# Mutations in a minibinder against a bacterial PC4 domain protein

The target is a bacterial transcriptional coactivator p15 (PC4) C-terminal domain-containing protein.

Target sequence: MADIKFDIVKSFGVISEGKDGWKKEVNLVSWNGRKPKLDIREWDENHEKMSKGITLTASEVAELKKILAGLDEDSFEE

Starting binder sequence: SYSEREIRELRRRIEEALAAARFEGDALAVRLARIARELLERGFAREAEKVLKMAVVAVNVDDRELKEDIERMRREIVRAVQ

Computed backbone of the complex, before any changes:
């Protein structure tokens, strides 16, 4: 009887740190041995608990890069 | 074999997962948490914990292929305890 499992194949970094040891991370994650996807979510310090997050295929990452390249962060300053 | 304390803790975790799934409006996660609850009530604690983990993943990970895997794995578990 199979267990659901994941593997953090590669870690790209922490975008921000939350309370109680939670961190918003960007990782490459494989679920059940499937092709890895980019994964953006908060994890507790031991990667035992996770928040709701976003998964992106390679093609979605390519499109996101184009969008982010055009983003003006100065728009957050009002 | 699960102790009495472990069963009580597992029941609490299942109810927490059900509440979270309902809050998110995630029909698959709600169904999985209810199945986990039923399995635990029938004495299948190991199987209940496996399905609970599926519910937690389903509510937090937006991966269609993974959700298909979860449904297949859940059906296999339920079939095995009939």
């Amino acid at each position: 009887m199979a267990d659901i499992k994941f593997d953090i194949v590669k870690s790209f970094g922490v975008i921000s740190e939350g309370k109680d040891g939670w961190k918003k991370e960007v990782n490459l994650v494989s679920w059940n041995g499937r092709k890895p996807k980019l994964d953006i979510r908060e994890w507790d310090e031991n990667h035992e608990k996770m928040s709701k997050g976003i998964t992106l295929t390679a093609s979605e990452v390519a499109e996101l890069k184009k969008i982010l390249a055009g983003l003006d962060e100065d728009s957050f300053e009002e | 074999s699960y102790s009495e304390r472990e069963i009580r803790e597992l029941r609490r975790r299942i109810e927490e997962a059900l509440a979270a799934a309902r809050f998110e409006g995630d029909a698959l996660a709600v169904r999985l948490a209810r199945i986990a609850r039923e399995l635990l009530e029938r004495g299948f604690a190991r199987e209940a914990e496996k399905v609970l983990k599926m519910a937690v993943v389903a509510v937090n990970v937006d991966d269609r292929e993974l959700k298909e895997d979860i449904e297949r794995m859940r059906r296999e578990i339920v079939r095995a305890v009939q």

All structures and outcomes described here are computed predictions, and none has been verified by measurement.

## Contacts with target Thr55 and Arg34, and the binder's C terminus

The first variant carries D62Y, in the loop between binder helices 3 and 4, where the backbone of Asp62 forms a hydrogen bond to Thr55 on a target strand. D62Y is predicted to weaken binding greatly relative to the starting design, which serves as the initial reference. The variant cannot be placed on the target with confidence, so its contacts are unknown. A bulky aromatic ring may fit poorly where a short acidic side chain lay against the strand. Asp62 is kept.

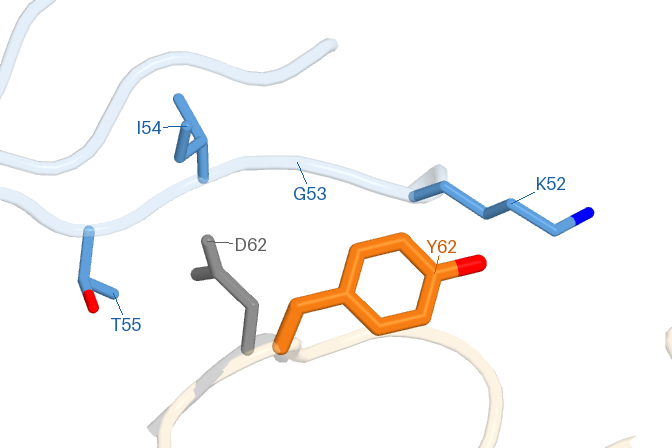
Close-up of D62Y with target Lys52, Gly53, Ile54 and Thr55, showing the old side chain in gray, the new one in orange and the target residues in blue. Here and below, any dashes link polar atoms that lie close in one sampled model; the text goes by what most predictions agree on, which may be fewer bonds.

In binder helix 4, Asp69 rests against target Arg34 and forms a salt bridge with it. The mutation examined here is D69E, and predicted binding improves. Glu69 keeps the salt bridge, although neither it nor binder Glu65 now packs against Arg34, and binder Asp62 gains a contact with target Ile54. The extra methylene may let the carboxylate reach the arginine while the nearby loop settles against the target strand. D69E is carried forward in the new reference.

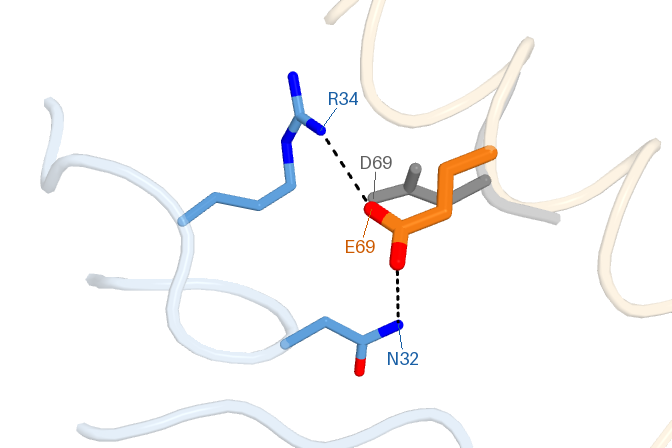
Close-up of D69E with target Asn32 and Arg34.

Q82S shortens the binder's C-terminal residue, a glutamine with no persistent contact with the target. The mutation makes predicted binding little different. Ser82 is likewise out of contact, which probably explains why one polar side chain serves about as well as the other. The reference keeps Gln82.

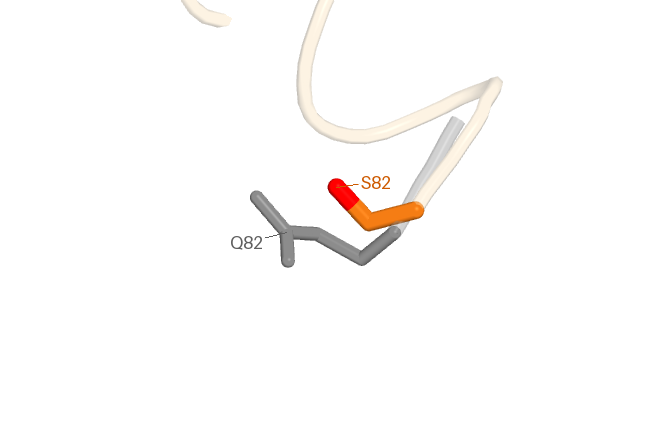
Close-up of Q82S, with no target residue near enough to be drawn.

## Around the target's N terminus and the binder's loop

A20W and K53N are introduced together. Ala20, in binder helix 1, has no lasting contact with the target, and Lys53, in helix 3, only grazes target Ile4. If the binder takes on both mutations, its engagement with the target is expected to be severely impaired. Neither new residue holds a target contact, and binder Asn60 loses both its packing against target Ser51 and its hydrogen bond to the backbone of target Lys52. The effect therefore seems indirect. Asparagine favors a helix less than lysine does, and tryptophan could crowd the binder's fold, but this variant cannot distinguish the two causes. Neither mutation is kept.

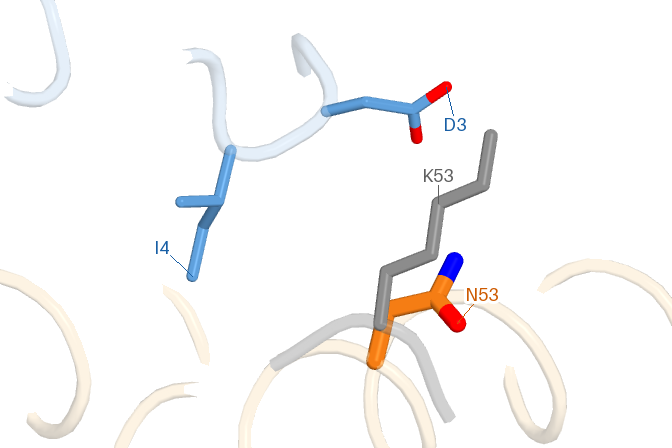
Close-up of K53N with target Asp3 and Ile4.

The next variant combines D62A with E69V. In the reference, binder Asp62 lies against target Ile54 and Thr55, with hydrogen bonds to both the backbone and side chain of Thr55, while binder Glu69 pairs with target Arg34. The computed outcome is a strongly destabilized complex, and no reliable binding arrangement emerges. Alanine and valine side chains can form neither hydrogen bonds nor salt bridges, so the loss of polar contacts is a plausible cause, though the share of each mutation is unknown. Both acidic residues stay.

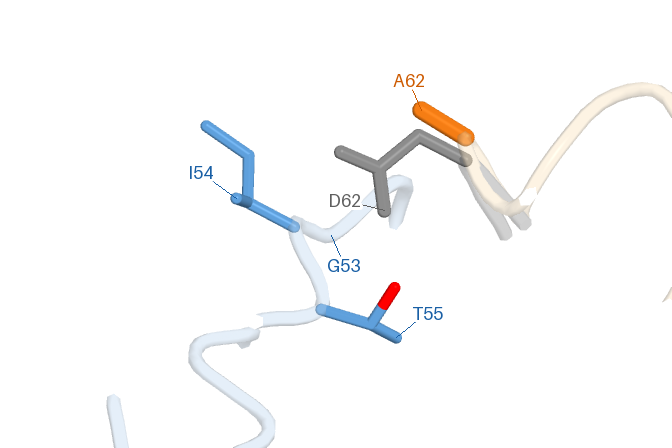
Close-up of D62A with target Gly53, Ile54 and Thr55.

A80E adds a negative charge near the end of binder helix 4, where Ala80 makes no consistent target contact. Compared with the reference, the binder carrying A80E shows essentially no change in predicted affinity. Glu80 just brushes target Met1, and so marginal a contact with the end of a chain probably contributes little. The mutation is not adopted.

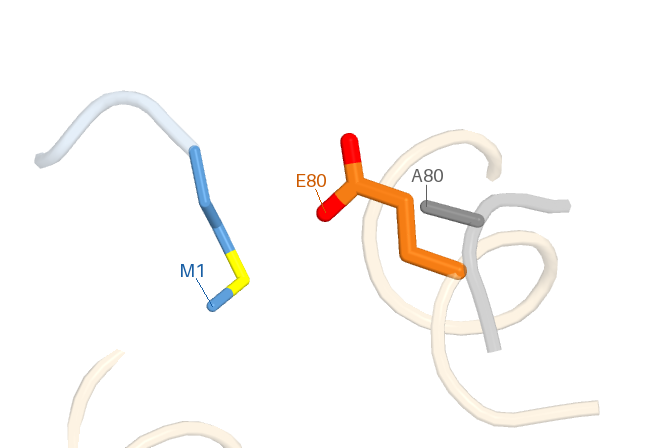
Close-up of A80E with target Met1.

## The target's Ile4 and Trp31 patch and its Met50 to Gly53 loop

L66F and E69Q both alter binder helix 4, where Leu66 sits against target Trp31 and Glu69 forms the salt bridge with target Arg34. Together they greatly weaken modelled binding. Phe66 touches more of the target than leucine did, reaching Ile4, Trp31, Asn32 and Arg34, whereas Gln69 only skims Asn32 and Arg34. Elsewhere, binder Asp62 loses its backbone hydrogen bond to target Thr55, and binder Met73 loses contact with target Asp3.

The neutral amide cannot replace the charge pair, and the larger ring may displace neighboring parts of the binder. Either or both could be responsible, but the wider contact of Phe66 is not enough to yield a better design. The reference stands.

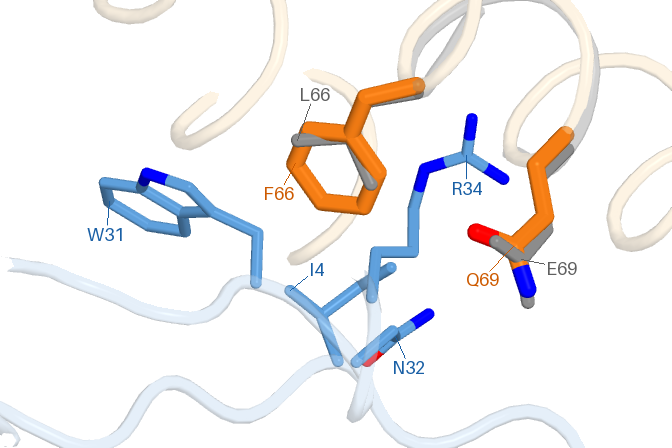
Close-up of L66F and E69Q with target Ile4, Trp31, Asn32 and Arg34.

N60S shortens a residue at the end of binder helix 3. Asn60 nestles against target Met50, Ser51 and Lys52 and hydrogen bonds to the Lys52 backbone, while its own backbone bonds to target Arg41 and Gly53. For this mutation, the predicted consequence is that binding worsens markedly. Ser60 retains only the bonds made by its backbone. Binder Val59 and Asp62 also lose their backbone hydrogen bonds to target Lys52 and Thr55, respectively, and a new salt bridge from binder Glu24 to target Lys52 does not compensate. Serine is probably too short to fill the space along this loop or reach the Lys52 backbone. Asn60 is retained.

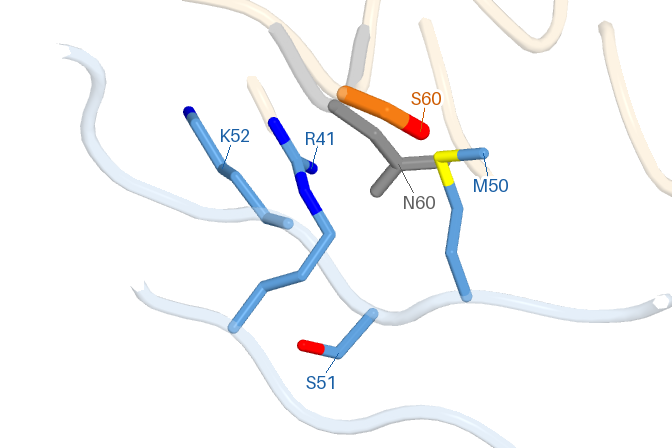
Close-up of N60S with target Arg41, Met50, Ser51 and Lys52.

V57W enlarges a residue of binder helix 3 that packs against the nonpolar side chains of target Ile4 and Trp31. The mutation makes predicted binding much weaker, and the model finds no dependable placement for the binder. Tryptophan is also hydrophobic, so size is the likelier problem: an indole in a space suited to valine could hold the helix away from the target. Val57 stays.

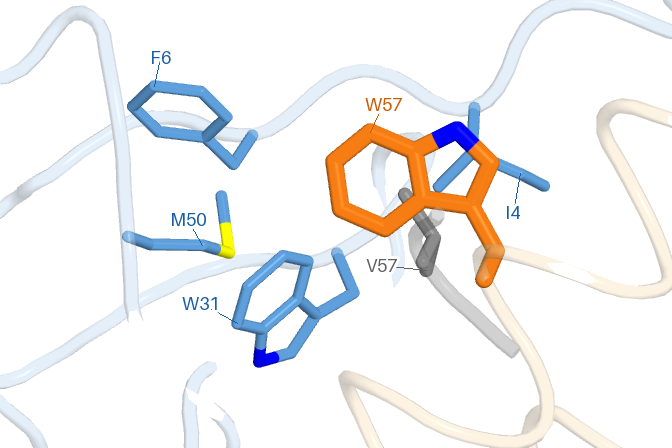
Close-up of V57W with target Ile4, Phe6, Trp31 and Met50.

V61T and M73L are made together. Val61, in the binder loop after helix 3, contacts target Trp31, and Met73, in helix 4, lies across target Ala2, Asp3 and Ile4. If the binder takes on this pair, its engagement with the target is expected to be enhanced. Thr61 only lightly touches target Thr55, and Leu73 packs against Ala2 alone. Elsewhere, binder Glu24 and Glu65 gain salt bridges with target Lys52 and Lys37, respectively, and binder Met54 comes against target Asp3. The backbone hydrogen bonds from binder Val59 to target Lys52 and from binder Asp62 to target Thr55 are lost, as is the contact of binder Ile70 with target Ile4.

Since both mutated residues touch less of the target than before, the gain may come from a small repositioning that improves charge pairing. Neither mutation can be credited alone, and both join D69E in the new reference.

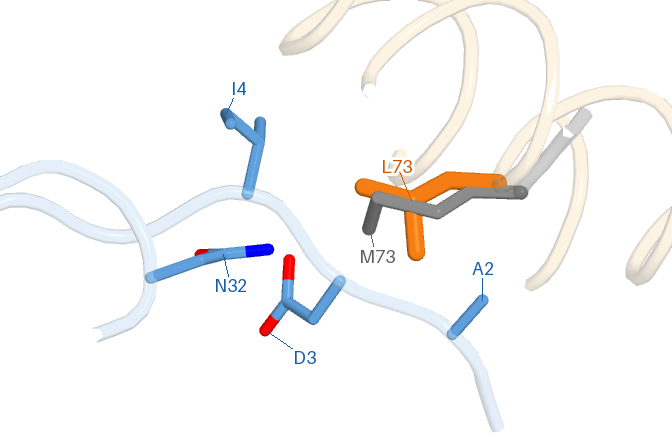
Close-up of M73L with target Ala2, Asp3, Ile4 and Asn32.

## Binder helix 3 and its surroundings

V57M and V59W enlarge two valines of binder helix 3. Val57 sits on target Ile4 and Trp31, while Val59 now makes only glancing contact with target Lys52. The predicted outcome is a greatly destabilized complex, with no arrangement certain enough to assign contacts. Crowding at position 57 would agree with the result for V57W, but the tryptophan at position 59 could equally be responsible. Both valines are kept.

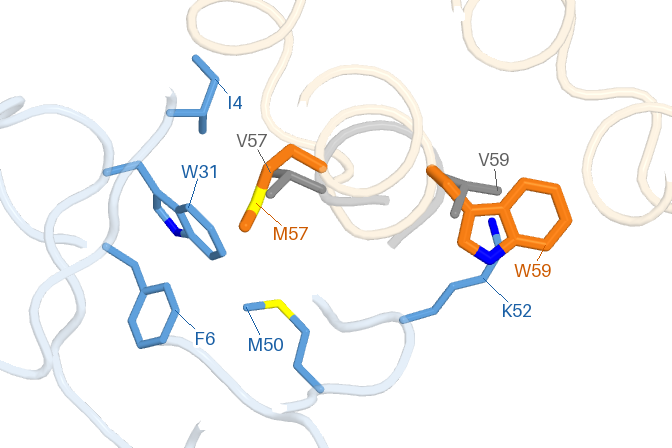
Close-up of V57M and V59W with target Ile4, Phe6, Trp31, Met50 and Lys52.

V56I adds one carbon to binder Val56, which lies in the same helix but has no sustained contact with the target. Relative to the reference, the binder carrying V56I shows about the same computed affinity. Ile56 also stays clear of the target, and exchanging one β-branched nonpolar residue for another presumably disturbs the helix little. The reference is unchanged.

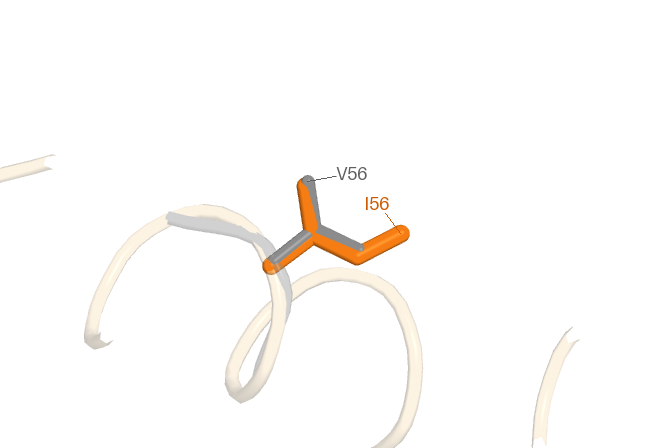
Close-up of V56I, with no target residue close enough to appear.

F44Y adds a hydroxyl group to Phe44, a residue in the binder loop before helix 3 that does not steadily engage the target. F44Y has no appreciable effect on predicted binding. Tyr44 gains no target contact, and its ring probably fills the same role within the binder as that of phenylalanine. The mutation is not carried forward.

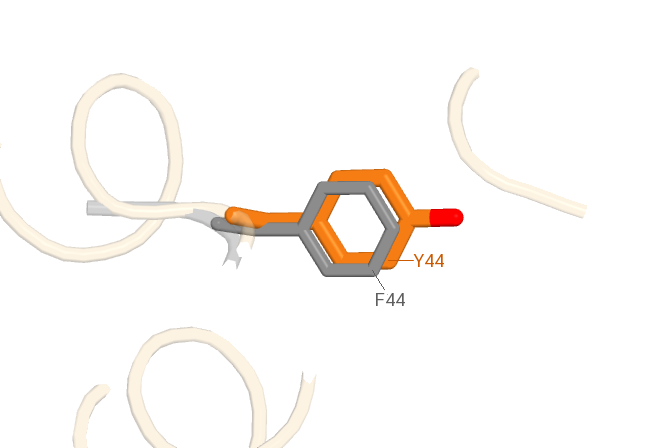
Close-up of F44Y, with no target residue within drawing range.

K53N is next paired with V56I. Binder Lys53 lightly touches target Ile4, and Val56 has no regular partner on the target. For this pair, the modelled consequence is that binding worsens sharply, and the binder has no well-defined position on the target. Because V56I alone is about neutral in the same reference, K53N is the likely cause, although a joint effect remains possible. The faint contact with Ile4 does not explain so large a loss. Lysine may instead support helix 3, which carries Val57 and Asn60. The pair is discarded.

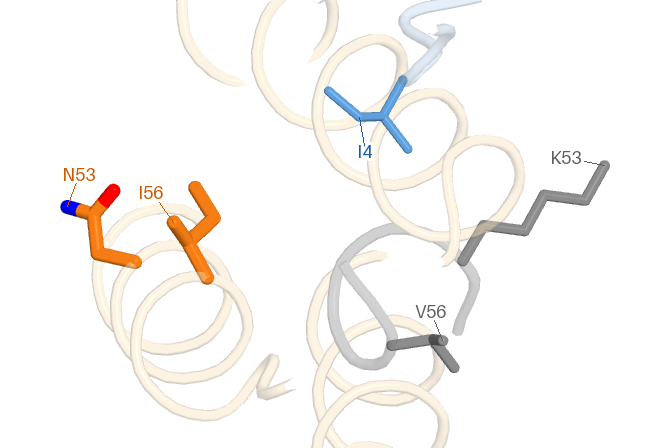
Close-up of K53N and V56I with target Ile4, the variant being laid onto the pose of the reference.

Another variant combines K53N with V30R. Val30, in binder helix 2, makes no stable target contact, and Lys53 again starts from its slight contact with target Ile4. The two mutations make predicted binding far weaker, and no trustworthy model of the complex results. Arginine in place of a small nonpolar residue could disturb the binder's fold, and its contribution is not isolated. However, K53N accompanies a large loss with each of three different partners, which strengthens the inference that asparagine is poorly tolerated here. Val30 and Lys53 remain.

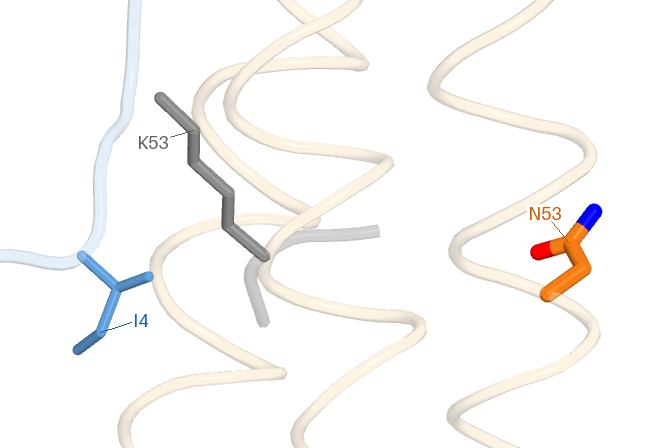
Close-up of K53N with target Ile4, with the variant superimposed on the reference pose.

## Polar side chains on binder helices 3 and 4

R72Q and E76D both fall in binder helix 4. Arg72 lies close to the like charge of target Arg34, and Glu76 rests on target Ala2. If the binder takes on these mutations, its engagement with the target is predicted to be greatly impaired. The variant cannot be positioned reliably, and the earlier contacts do not readily explain the result, since removing a repulsion would ordinarily help. Aspartate is shorter and less favorable in a helix than glutamate, and Arg72 may stabilize the helix by pairing with nearby acidic residues, so either mutation could contribute. Neither is adopted.

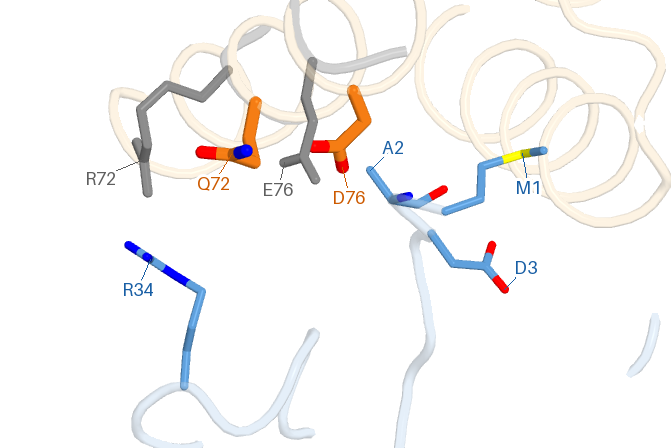
Close-up of E76D and R72Q with target Met1, Ala2, Asp3 and Arg34, with the variant laid onto the reference pose.

N60D replaces the amide of binder Asn60 with a carboxylate of nearly the same shape. In the reference, Asn60 still lies along target Met50, Ser51 and Lys52, bonding to the Lys52 backbone through its side chain and to target Arg41 and Gly53 through its main chain. The computed outcome of N60D is a strongly destabilized complex, with no confident geometry from which to read contacts. Charged aspartate lacks the amide's hydrogen bond donor and is costly to shield from water. Taken with N60S, this suggests that the site needs both the reach and the neutral amide of asparagine. The reference keeps Asn60.

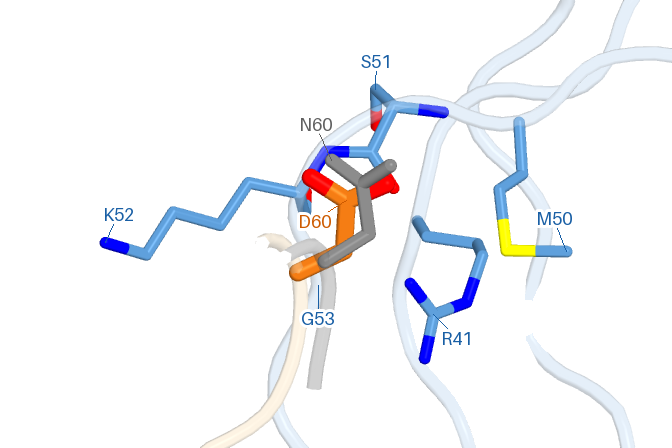
Close-up of N60D with target Arg41, Met50, Ser51, Lys52 and Gly53, with the variant overlaid on the reference pose.

## The whole interface

The best design carries V61T, D69E and M73L. It is predicted to bind far better than the starting design, and its interface is modelled with confidence.

Final binder sequence: SYSEREIRELRRRIEEALAAARFEGDALAVRLARIARELLERGFAREAEKVLKMAVVAVNTDDRELKEEIERLRREIVRAVQ

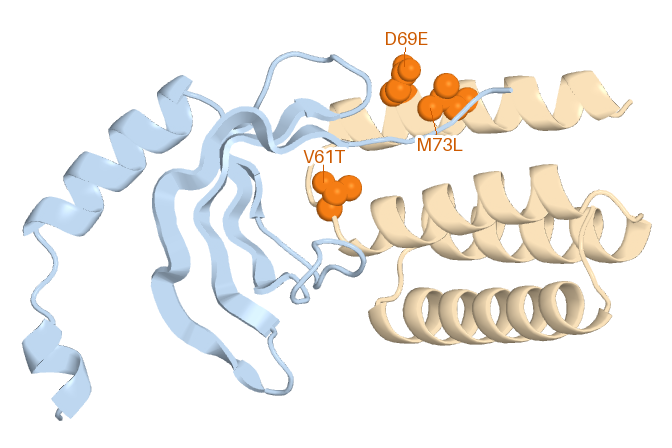
The whole final complex, with the target in pale blue, the binder in pale orange and the side chains changed by V61T, D69E and M73L as orange spheres.

The predictions favor a nonpolar center built from side chains of modest size. Binder Val57 covers target Ile4 and Trp31, supported by Met54 against Ile4 and Leu66 against Trp31. At the target's N terminus, binder Arg46, Glu47 and Lys50 meet Met1, and binder Leu73, Glu76 and Ile77 meet Ala2. Leu73 is favored in combination with Thr61, though their separate effects are unknown.

Around this center, the predictions favor closely matched polar groups: asparagine at binder position 60 for the target loop from Met50 to Gly53, aspartate at 62 for target Thr55, and glutamate over aspartate at 69 for target Arg34. Further salt bridges, not directly tested by mutation, join binder Glu24 to target Lys52, binder Asp63 and Glu65 to target Lys37, and binder Lys50 to target Asp3.

The predictions disfavor large aromatic residues at binder positions 57 and 62, serine or aspartate at 60, and very probably asparagine at 53, even though that position has little direct contact with the target. They also disfavor the pairs D62A with E69V, L66F with E69Q, V57M with V59W, and R72Q with E76D. The substitutions tried at positions 44, 56, 80 and 82, outside the interface or at its edge, offer no predicted gain on their own.